# Fitting a helical minibinder to the tail of chorismate mutase

The C-terminal region of chorismate mutase AroH from Bacillus subtilis poses an awkward chemical problem. Leucines and a proline lie among charged side chains and exposed backbone, so a binder has to cover greasy surface without leaving the neighbouring polar groups short of partners.

The target sequence: MMIRGIRGATTVERDTEEEILQKTKQLLEKIIEENHTKPEDVVQMLLSATPDLHAVFPAKAVRELSGWQYVPVTCMQEMDVTGGLKKCIRVMMTVQTDVPQDQIRHVYLEKVVVLRPDLSLTKNTEL

The starting minibinder, 81 residues long: SKEAIREAREKMDKLDPDKFGSLSYKEAKEVNAFAIAISIRLINMIKEAMASGAPQEEIALLKRMRRRMSRILDYLMNFLV

Computed backbone of the complex, before any changes:
């Protein structure tokens, strides 16, 4: 059993509580699905949001995940890098797993997908 | 094909992950686009090789090259998002 980080990122179109929570939940569900993550194996979850998002702590989306009530979650403000993605929510999930570091499945959704279009071509295949 | 594999390897050799930390954000995006193109071509070459019954050694080589590109792309994401 090793400790690994799983990265994820997504974007929203509007700074609203509804969309921030919906997109954060979708991102977390996809990470869970791709990596077969169990809440008892999660050490911690860090969430960041770019400064153009104000409506809600994205961490509130974790309350919509059944069984995740004991997973500690912290929100932080993301770096506002010139040219970087806007309205972006990022996840660092630290987990216990037997998966080798280079086989962890990071998840990128919405506008972040443009940086990794290859991932959709190799999903659930022996490529 | 043997020539396509050589071409892909030559393009992969132009990538130096030790230098990624020195790239500007704009430069990192350009390097990422270049690496993506290689990865997609390798994916397509694997699919074609499997469909045509190419030798297992060729398929295995292509898969190793693609997995290396996947690791390079994951590392690049540290500079992009």
């Amino acid at each position: 059993m090793m400790i690994r980080g799983i990265r994820g990122a997504t974007t929203v179109e509007r700074d609203t509580e509804e969309e921030i929570l919906q997109k954060t939940k979708q991102l977390l569900e996809k990470i869970i699905e791709e990596n077969h993550t169990k809440p008892e194996d999660v050490v911690q979850m860090l969430l960041s949001a770019t400064p153009d998002l104000h409506a809600v702590f994205p961490a509130k989306a974790v309350r919509e995940l059944s069984g995740w009530q004991y997973v500690p979650v912290t929100c932080m403000q993301e770096m506002d890098v010139t040219g970087g993605l806007k309205k972006c929510i990022r996840v660092m999930m630290t987990v216990q797993t037997d998966v080798p570091q280079d086989q962890i499945r990071h998840v990128y959704l919405e506008k972040v997908v443009v940086l990794r279009p290859d991932l959709s071509l190799t999903k659930n295949t022996e490529l | 094909s043997k020539e396509a594999i050589r071409e892909a390897r030559e393009k992969m050799d132009k990538l130096d992950p030790d230098k990624f930390g020195s790239l500007s954000y704009k430069e990192a995006k350009e390097v990422n686009a270049f690496a993506i193109a290689i990865s997609i071509r390798l994916i397509n070459m694997i699919k074609e090789a499997m469909a045509s019954g190419a030798p297992q050694e060729e398929i295995a080589l292509l898969k190793r090259m693609r997995r290396r590109m996947s690791r390079i792309l994951d590392y690049l994401m540290n500079f992009l998002v």

All structures and outcomes here were predicted by computer, and none was tested in the laboratory. In the starting model, the binder's helix 3 ran along the target's tail from Leu115 to Leu127, while helix 4 reached the target's Arg7, Asp102, Tyr108 and Arg116. Each trial made substitutions in the template, meaning the best design so far, and was judged against it.

## Helix 3 and the target's tail

Trial 1 made Ile36Ala, and according to the prediction, the variant bound better than the template. On helix 3, isoleucine had rested against the target's Arg116, Pro117 and Asp118, whereas alanine touched only Pro117. However, the binder's Ile40 now reached Pro117 and its Ile43 reached Asp118, suggesting that a smaller side chain let the helix settle closer. Ala36 was carried forward.

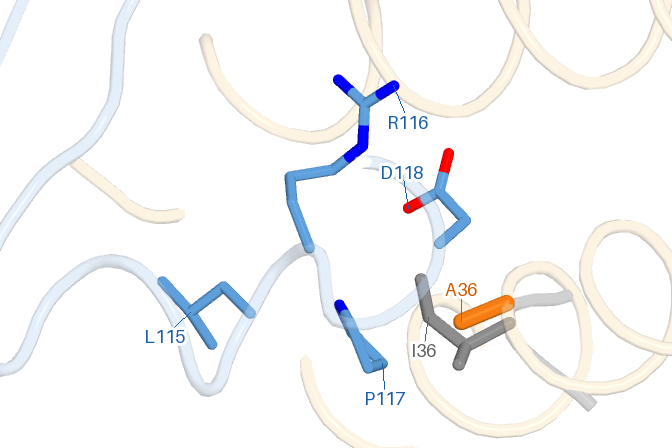
Ile36Ala, with the old side chain in gray, the new one in orange and the target's Leu115 to Asp118 in blue. Only one of the repeated predictions is pictured each time, with dashes for its possible hydrogen bonds; the text counts only contacts that most of the models share.

In trial 2, Ile43Asn underperformed the template in predicted binding. Isoleucine had nestled among the target's Asp118, Leu121, Thr122 and Leu127. Asparagine stayed against Leu121 and hydrogen-bonded to its backbone and to the target's Thr125, but the binder's Ile46 and Arg66 stopped packing against Leu127. The new bonds apparently did not repay the lost nonpolar contact.

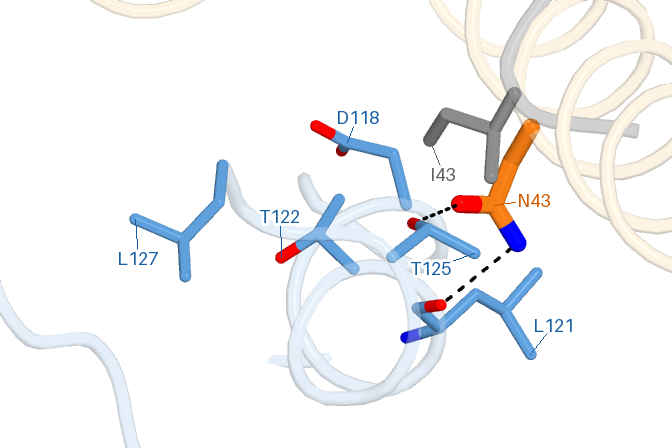
Ile43Asn beside the target's Leu121, Thr125 and Leu127.

Trial 3 combined Ile43Gln/Met77Asp, and the modelled interaction suffered badly. The binder could not be placed reliably, so there were no new contacts to read. Met77, on helix 4, had lain against the target's Tyr108, Leu115 and Arg116. Making both nonpolar sites polar was plausibly costly, but the blame could not be divided.

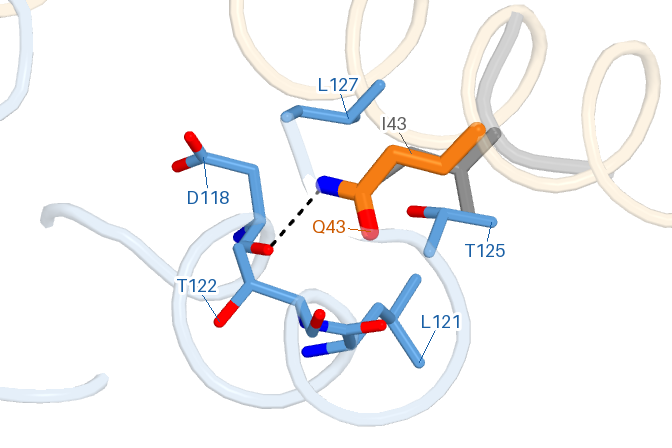
Ile43Gln with the target's Asp118, Leu121, Thr122 and Leu127.

## The glycine loop and the surface around Leu115

Trial 4, Tyr25His, came out as a neutral change in the prediction. Early in helix 3, tyrosine had covered the target's Gly83 and Gly84 and hydrogen-bonded to the Gly83 backbone. The smaller histidine ring gave up Gly84 but kept the bond. The template retained tyrosine.

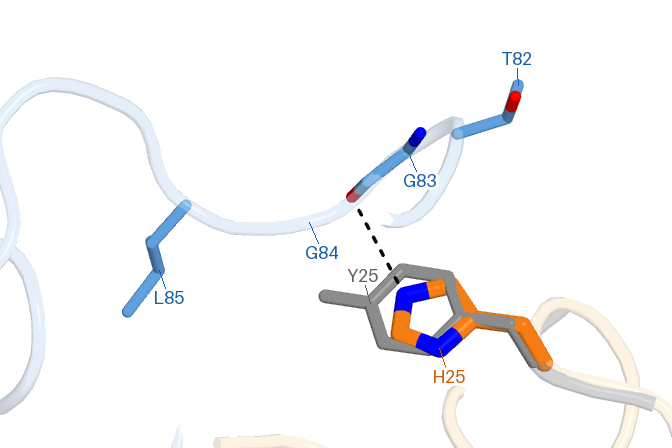
Tyr25His next to the target's Gly83 and Gly84.

Trial 5, Asn32Leu/Ile43Leu, seemed to hurt predicted binding. The binder's Asn32 had hydrogen-bonded to the backbone of the target's Leu115, while leucine, lacking a polar group, could only lean on that residue. Further along helix 3, Leu43 kept most of isoleucine's partners but lost the target's Asp118. Either change could have been responsible.

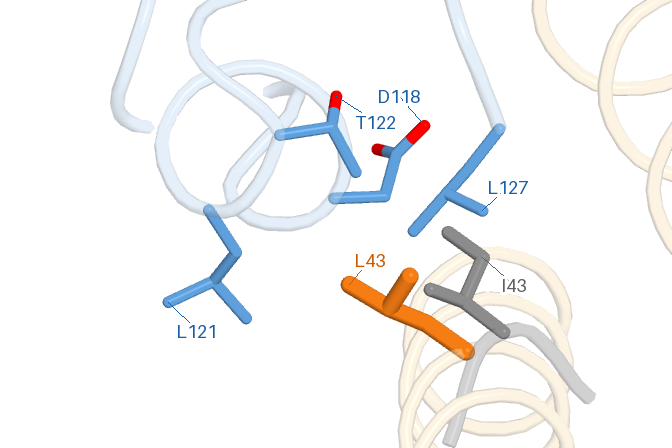
Ile43Leu among the target's Asp118, Leu121, Thr122 and Leu127.

On a first look, trial 6, Leu73Ile/Met77Leu, did serious harm to computed binding. Both helix 4 residues kept their packing partners, but position 77 lost its backbone hydrogen bond to the target's Arg7. The binder's Arg71 and Asp74 also stopped packing against the target's Asp102 and His106, respectively. These conservative substitutions changed where the side chains branched, which may have shifted the helix.

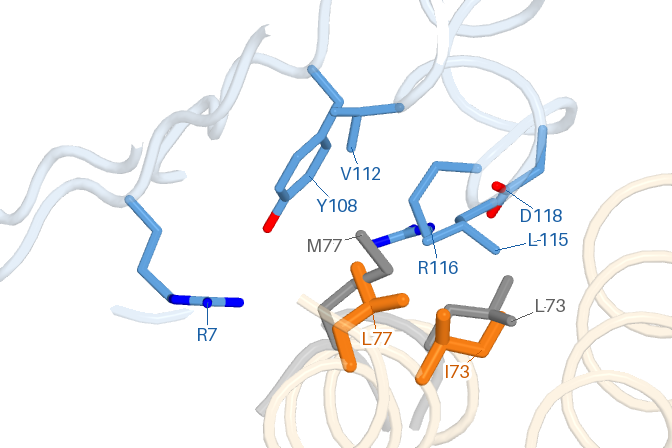
Leu73Ile/Met77Leu facing the target's Arg7, Tyr108, Leu115 and Arg116.

Trial 7 made Tyr25Ser/Lys63Arg, and the variant was predicted to bind no differently from the template. Serine made no lasting contact with the target's glycine loop, and arginine on helix 4 only grazed the target's Glu126, as lysine had. The loop contact therefore looked dispensable. Neither substitution was kept.

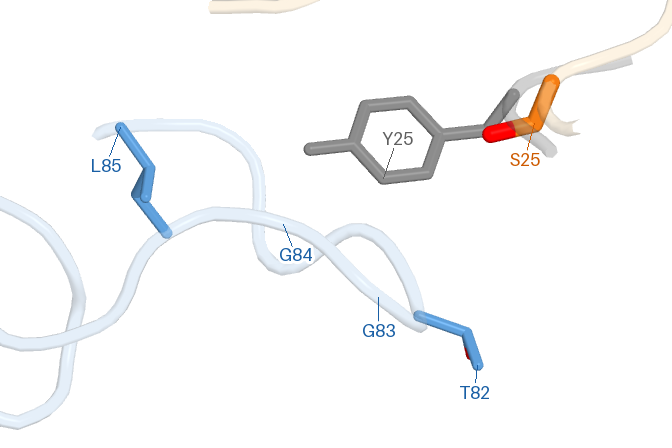
Tyr25Ser beside the target's loop from Thr82 to Leu85.

## Around the target's Arg7 and Arg116

In trial 8, Asp13Asn/Ser70Asn outperformed the template in modelled binding. Ser70 on helix 4 had scarcely reached the target's Arg116, but the longer asparagine, whose amide oxygen suits an arginine, hydrogen-bonded to it. The binder's Ser39 also gained a bond to the target's Asp118. Position 13, on helix 1, had no stable target contact before or after. Asn70 was thus the likelier cause, although removing a negative charge could also have mattered. Both substitutions entered the template.

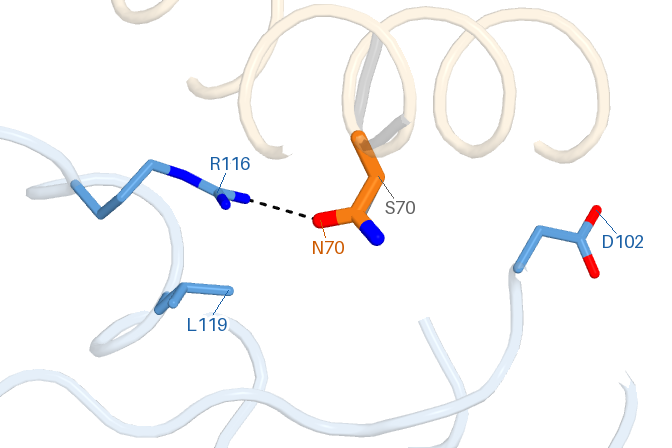
Ser70Asn with the target's Asp102, Arg116 and Leu119.

Trial 9 made Met77Leu alone, and the predicted interaction suffered. Leucine preserved the backbone bond to the target's Arg7 and the packing against Tyr108, Leu115 and Arg116, so the contacts did not explain the loss. Its branched end may have fitted less comfortably than flexible methionine.

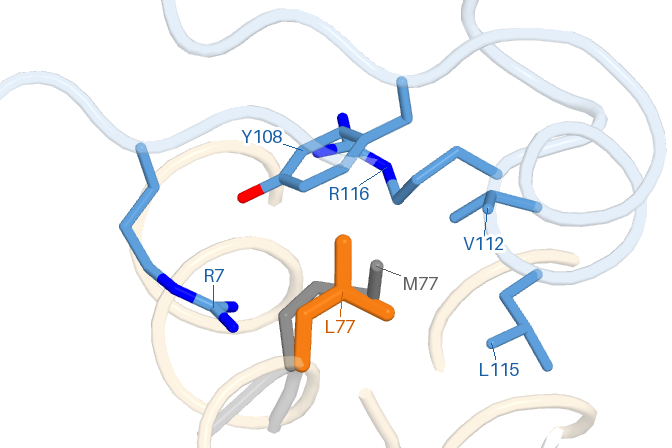
Met77Leu against the target's Tyr108, Leu115 and Arg116.

Carrying Met77Arg in trial 10, the binder was expected to bind far worse than the template. Arginine found a hydrogen bond to the target's Tyr108 but brought a positive charge close to the target's Arg7 and Arg116. The backbone bonds from binder positions 77 and 81 to Arg7 disappeared. Charge repulsion was the natural inference.

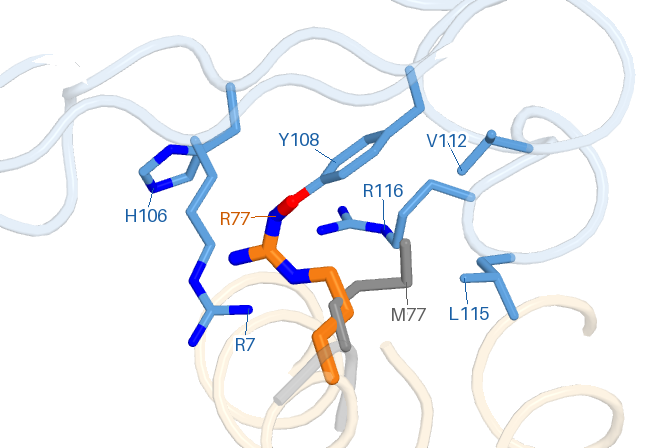
Met77Arg near the target's Arg7, His106, Tyr108 and Arg116.

Trial 11, Asn32Phe, amounted to a large predicted setback. No dependable arrangement of the complex emerged. Phenylalanine could not replace asparagine's hydrogen bond to the target's Leu115 backbone, and its ring may have been too bulky. Together with trial 5, this suggested a need for a small polar side chain.

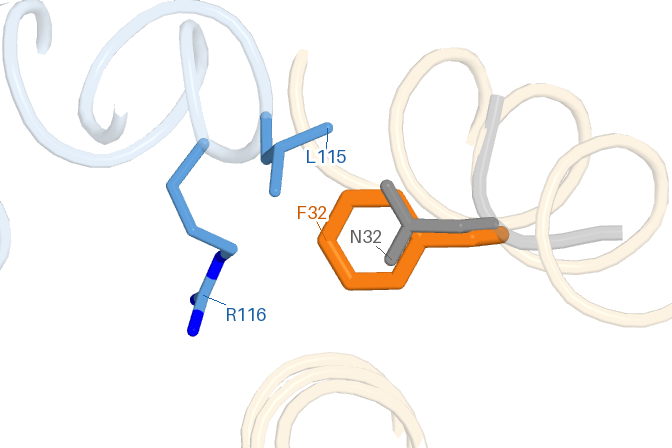
Asn32Phe beside the target's Leu115 and Arg116.

Trial 12, Ser39Met/Leu73Ile, appeared to hurt modelled binding greatly. Methionine on helix 3 still touched the target's Asp118 but lost serine's hydrogen bond to it. Ile73 stayed against the target's Arg116, while the salt bridge from the binder's Arg71 to the target's Asp102 broke. Both variants containing Ile73 had now fared very poorly, perhaps because branching near the backbone suits a helix less well, but that substitution was not isolated.

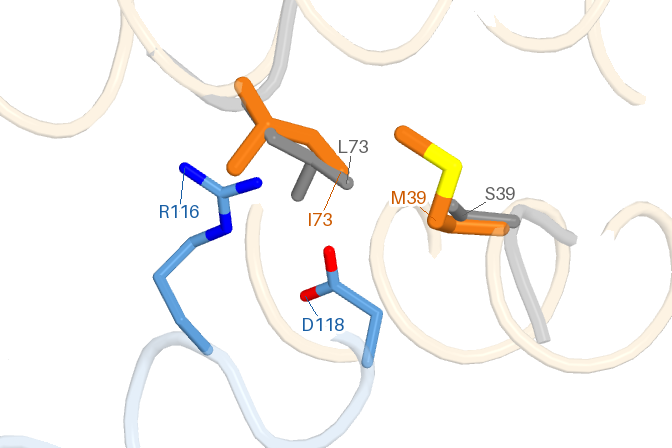
Ser39Met/Leu73Ile around the target's Arg116 and Asp118.

Trial 13 made Met77Ala, and by the prediction, the variant bound about as well as the template. Alanine gave up methionine's packing and merely brushed the target's Arg7 and Tyr108. New contacts may have compensated: the binder's Asn78 bonded to Arg7, and its Asn70 to the backbone of the target's Asp102. Leaving this space unfilled apparently cost less than filling it with an unsuitable shape or charge. Methionine stayed.

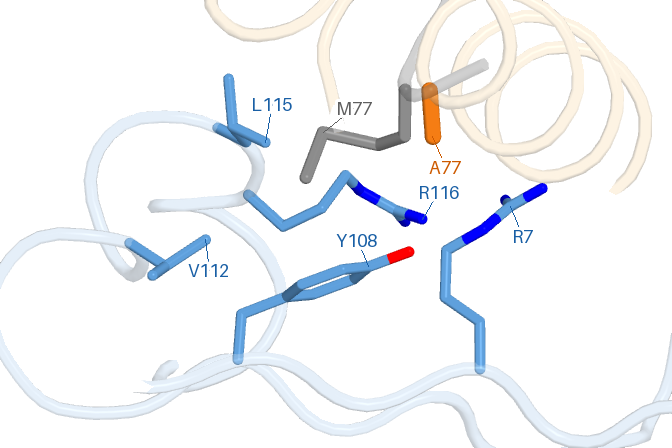
Met77Ala with the target's Arg7, Tyr108 and Leu115.

## Along the length of helix 3

In trial 14, Tyr25Gln paralleled the template in computed binding. Glutamine left the target's Gly83 and Gly84 and only skimmed the target's Val81 and Thr82, while the binder's Lys29 picked up a bond to the Gly83 backbone. Tyrosine remained, though this position again seemed undemanding.

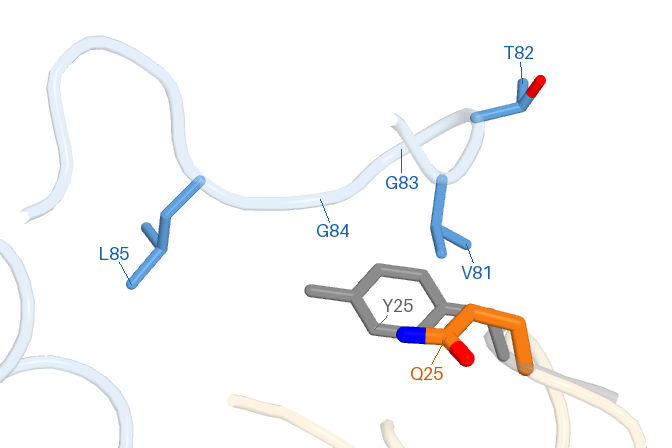
Tyr25Gln alongside the target's Val81 to Leu85.

Trial 15 paired Ser39Asn/Lys47Phe, and the predicted interaction suffered slightly. Asn39 preserved the hydrogen bond to the target's Asp118. Phe47 traded lysine's bond to the target's Leu121 backbone for packing against Thr125 and Leu127, while the binder's Ile46 lost touch with Leu127. The ring may simply have displaced existing packing, though the small loss could have come from either substitution.

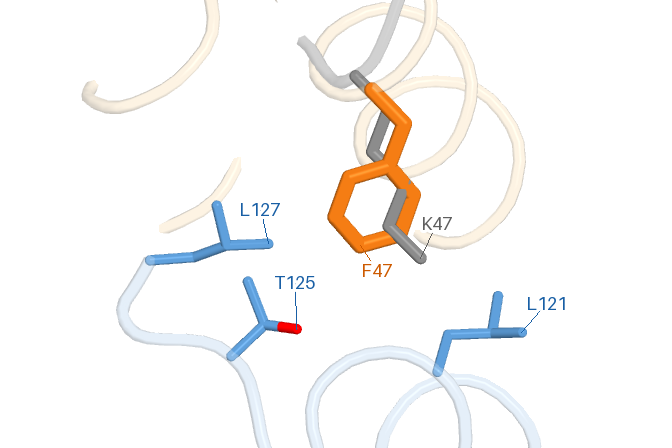
Lys47Phe near the target's Leu121, Thr125 and Leu127.

## The middle of helix 4

With Asn70Glu in trial 16, the binder was predicted to bind worse than the template. An acid might seem a natural partner for the target's Arg116, but glutamate paired with the target's Arg105 instead. The bond to Arg116 vanished, as did the links from the binder's Ser39 and Arg71 to the target's Asp118 and Asp102. The new salt bridge was probably worth less than the network it replaced.

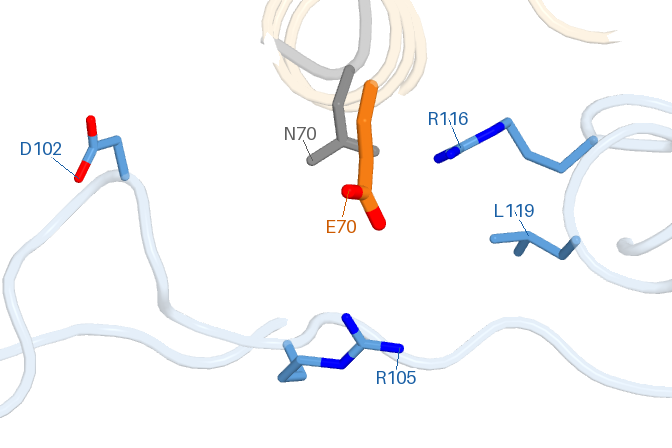
Asn70Glu among the target's Asp102, Arg105 and Arg116.

Trial 17, Ala28Leu/Leu73Gln, was a slight improvement in the prediction. Unbranched glutamine kept leucine's contact with the target's Arg116 and added a hydrogen bond to Asp118, which in turn lost its bond to the binder's Ser39. Position 28 on helix 3 made no persistent target contact in either form. Both substitutions were carried forward.

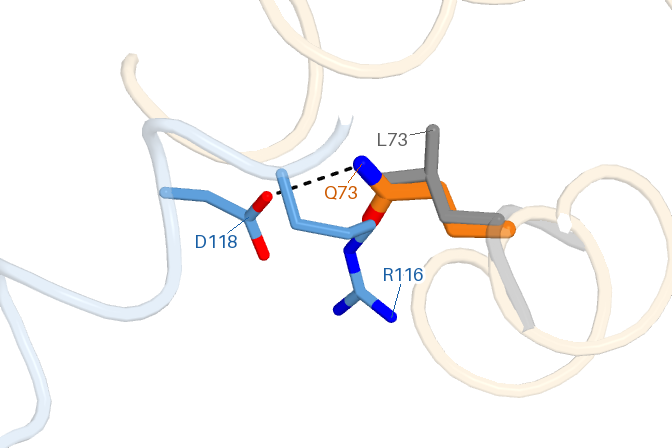
Leu73Gln facing the target's Arg116 and Asp118.

Trial 18, the reversion Gln73Leu, looked neutral for predicted binding. Leucine still lay against the target's Arg116, and the binder's Ser39 took back the hydrogen bond to Asp118. That acid seemed content with either partner, so the previous small gain could not be credited to Gln73 alone, and the contacts offered no clear role for Leu28. The template was unchanged.

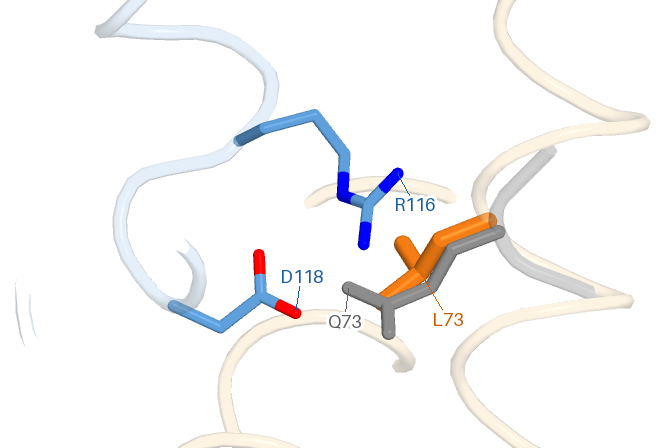
Gln73Leu beside the target's Arg116 and Asp118.

## What this target wants from a binder

The best design came from trial 17 and carried Asp13Asn/Ala28Leu/Ile36Ala/Ser70Asn/Leu73Gln. Its predicted binding was far better than that of the starting design, although confidence in the modelled interface was only moderate.

Its sequence: SKEAIREAREKMNKLDPDKFGSLSYKELKEVNAFAAAISIRLINMIKEAMASGAPQEEIALLKRMRRRMNRIQDYLMNFLV

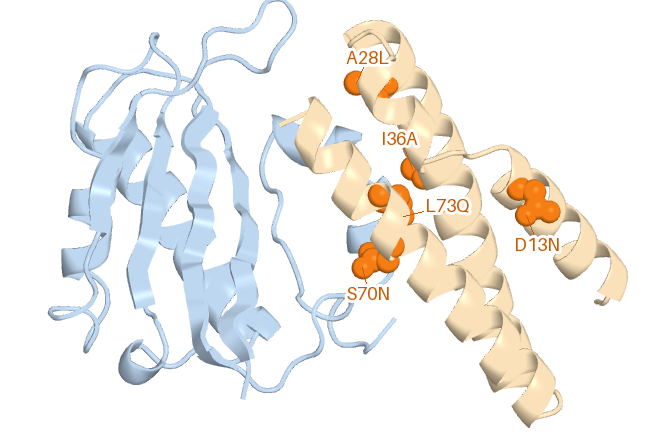
The final complex, with the target in pale blue, the binder in pale orange and the side chains that differ from the start as orange spheres.

On helix 3, the predictions favored a small residue at position 36 against the target's Pro117, followed by nonpolar side chains along the tail. Isoleucine did best among the variants at 43, while the binder's Ile40 and Ile46 supplied packing but were never varied. Small hydrogen-bonding residues were preferred beside polar groups: Asn32 at the target's Leu115 backbone and, less certainly, Ser39 near its Asp118. Binder position 25 tolerated every replacement tried.

On helix 4, the predictions favored a polar network, with the binder's Asn70 and Asp74 holding the target's Arg116 and its Arg71 paired with the target's Asp102, though Asp74 and Arg71 were not varied either. Position 73 accepted glutamine or leucine, and position 77 methionine or alanine.

The choices to avoid were arginine or leucine at 77, glutamate at 70, asparagine at 43 and phenylalanine at 32. Isoleucine at 73 and aspartate at 77 were suspect from paired substitutions only. Across this mixed surface, an added contact tended to help only when the neighbouring polar bonds and packing largely survived it.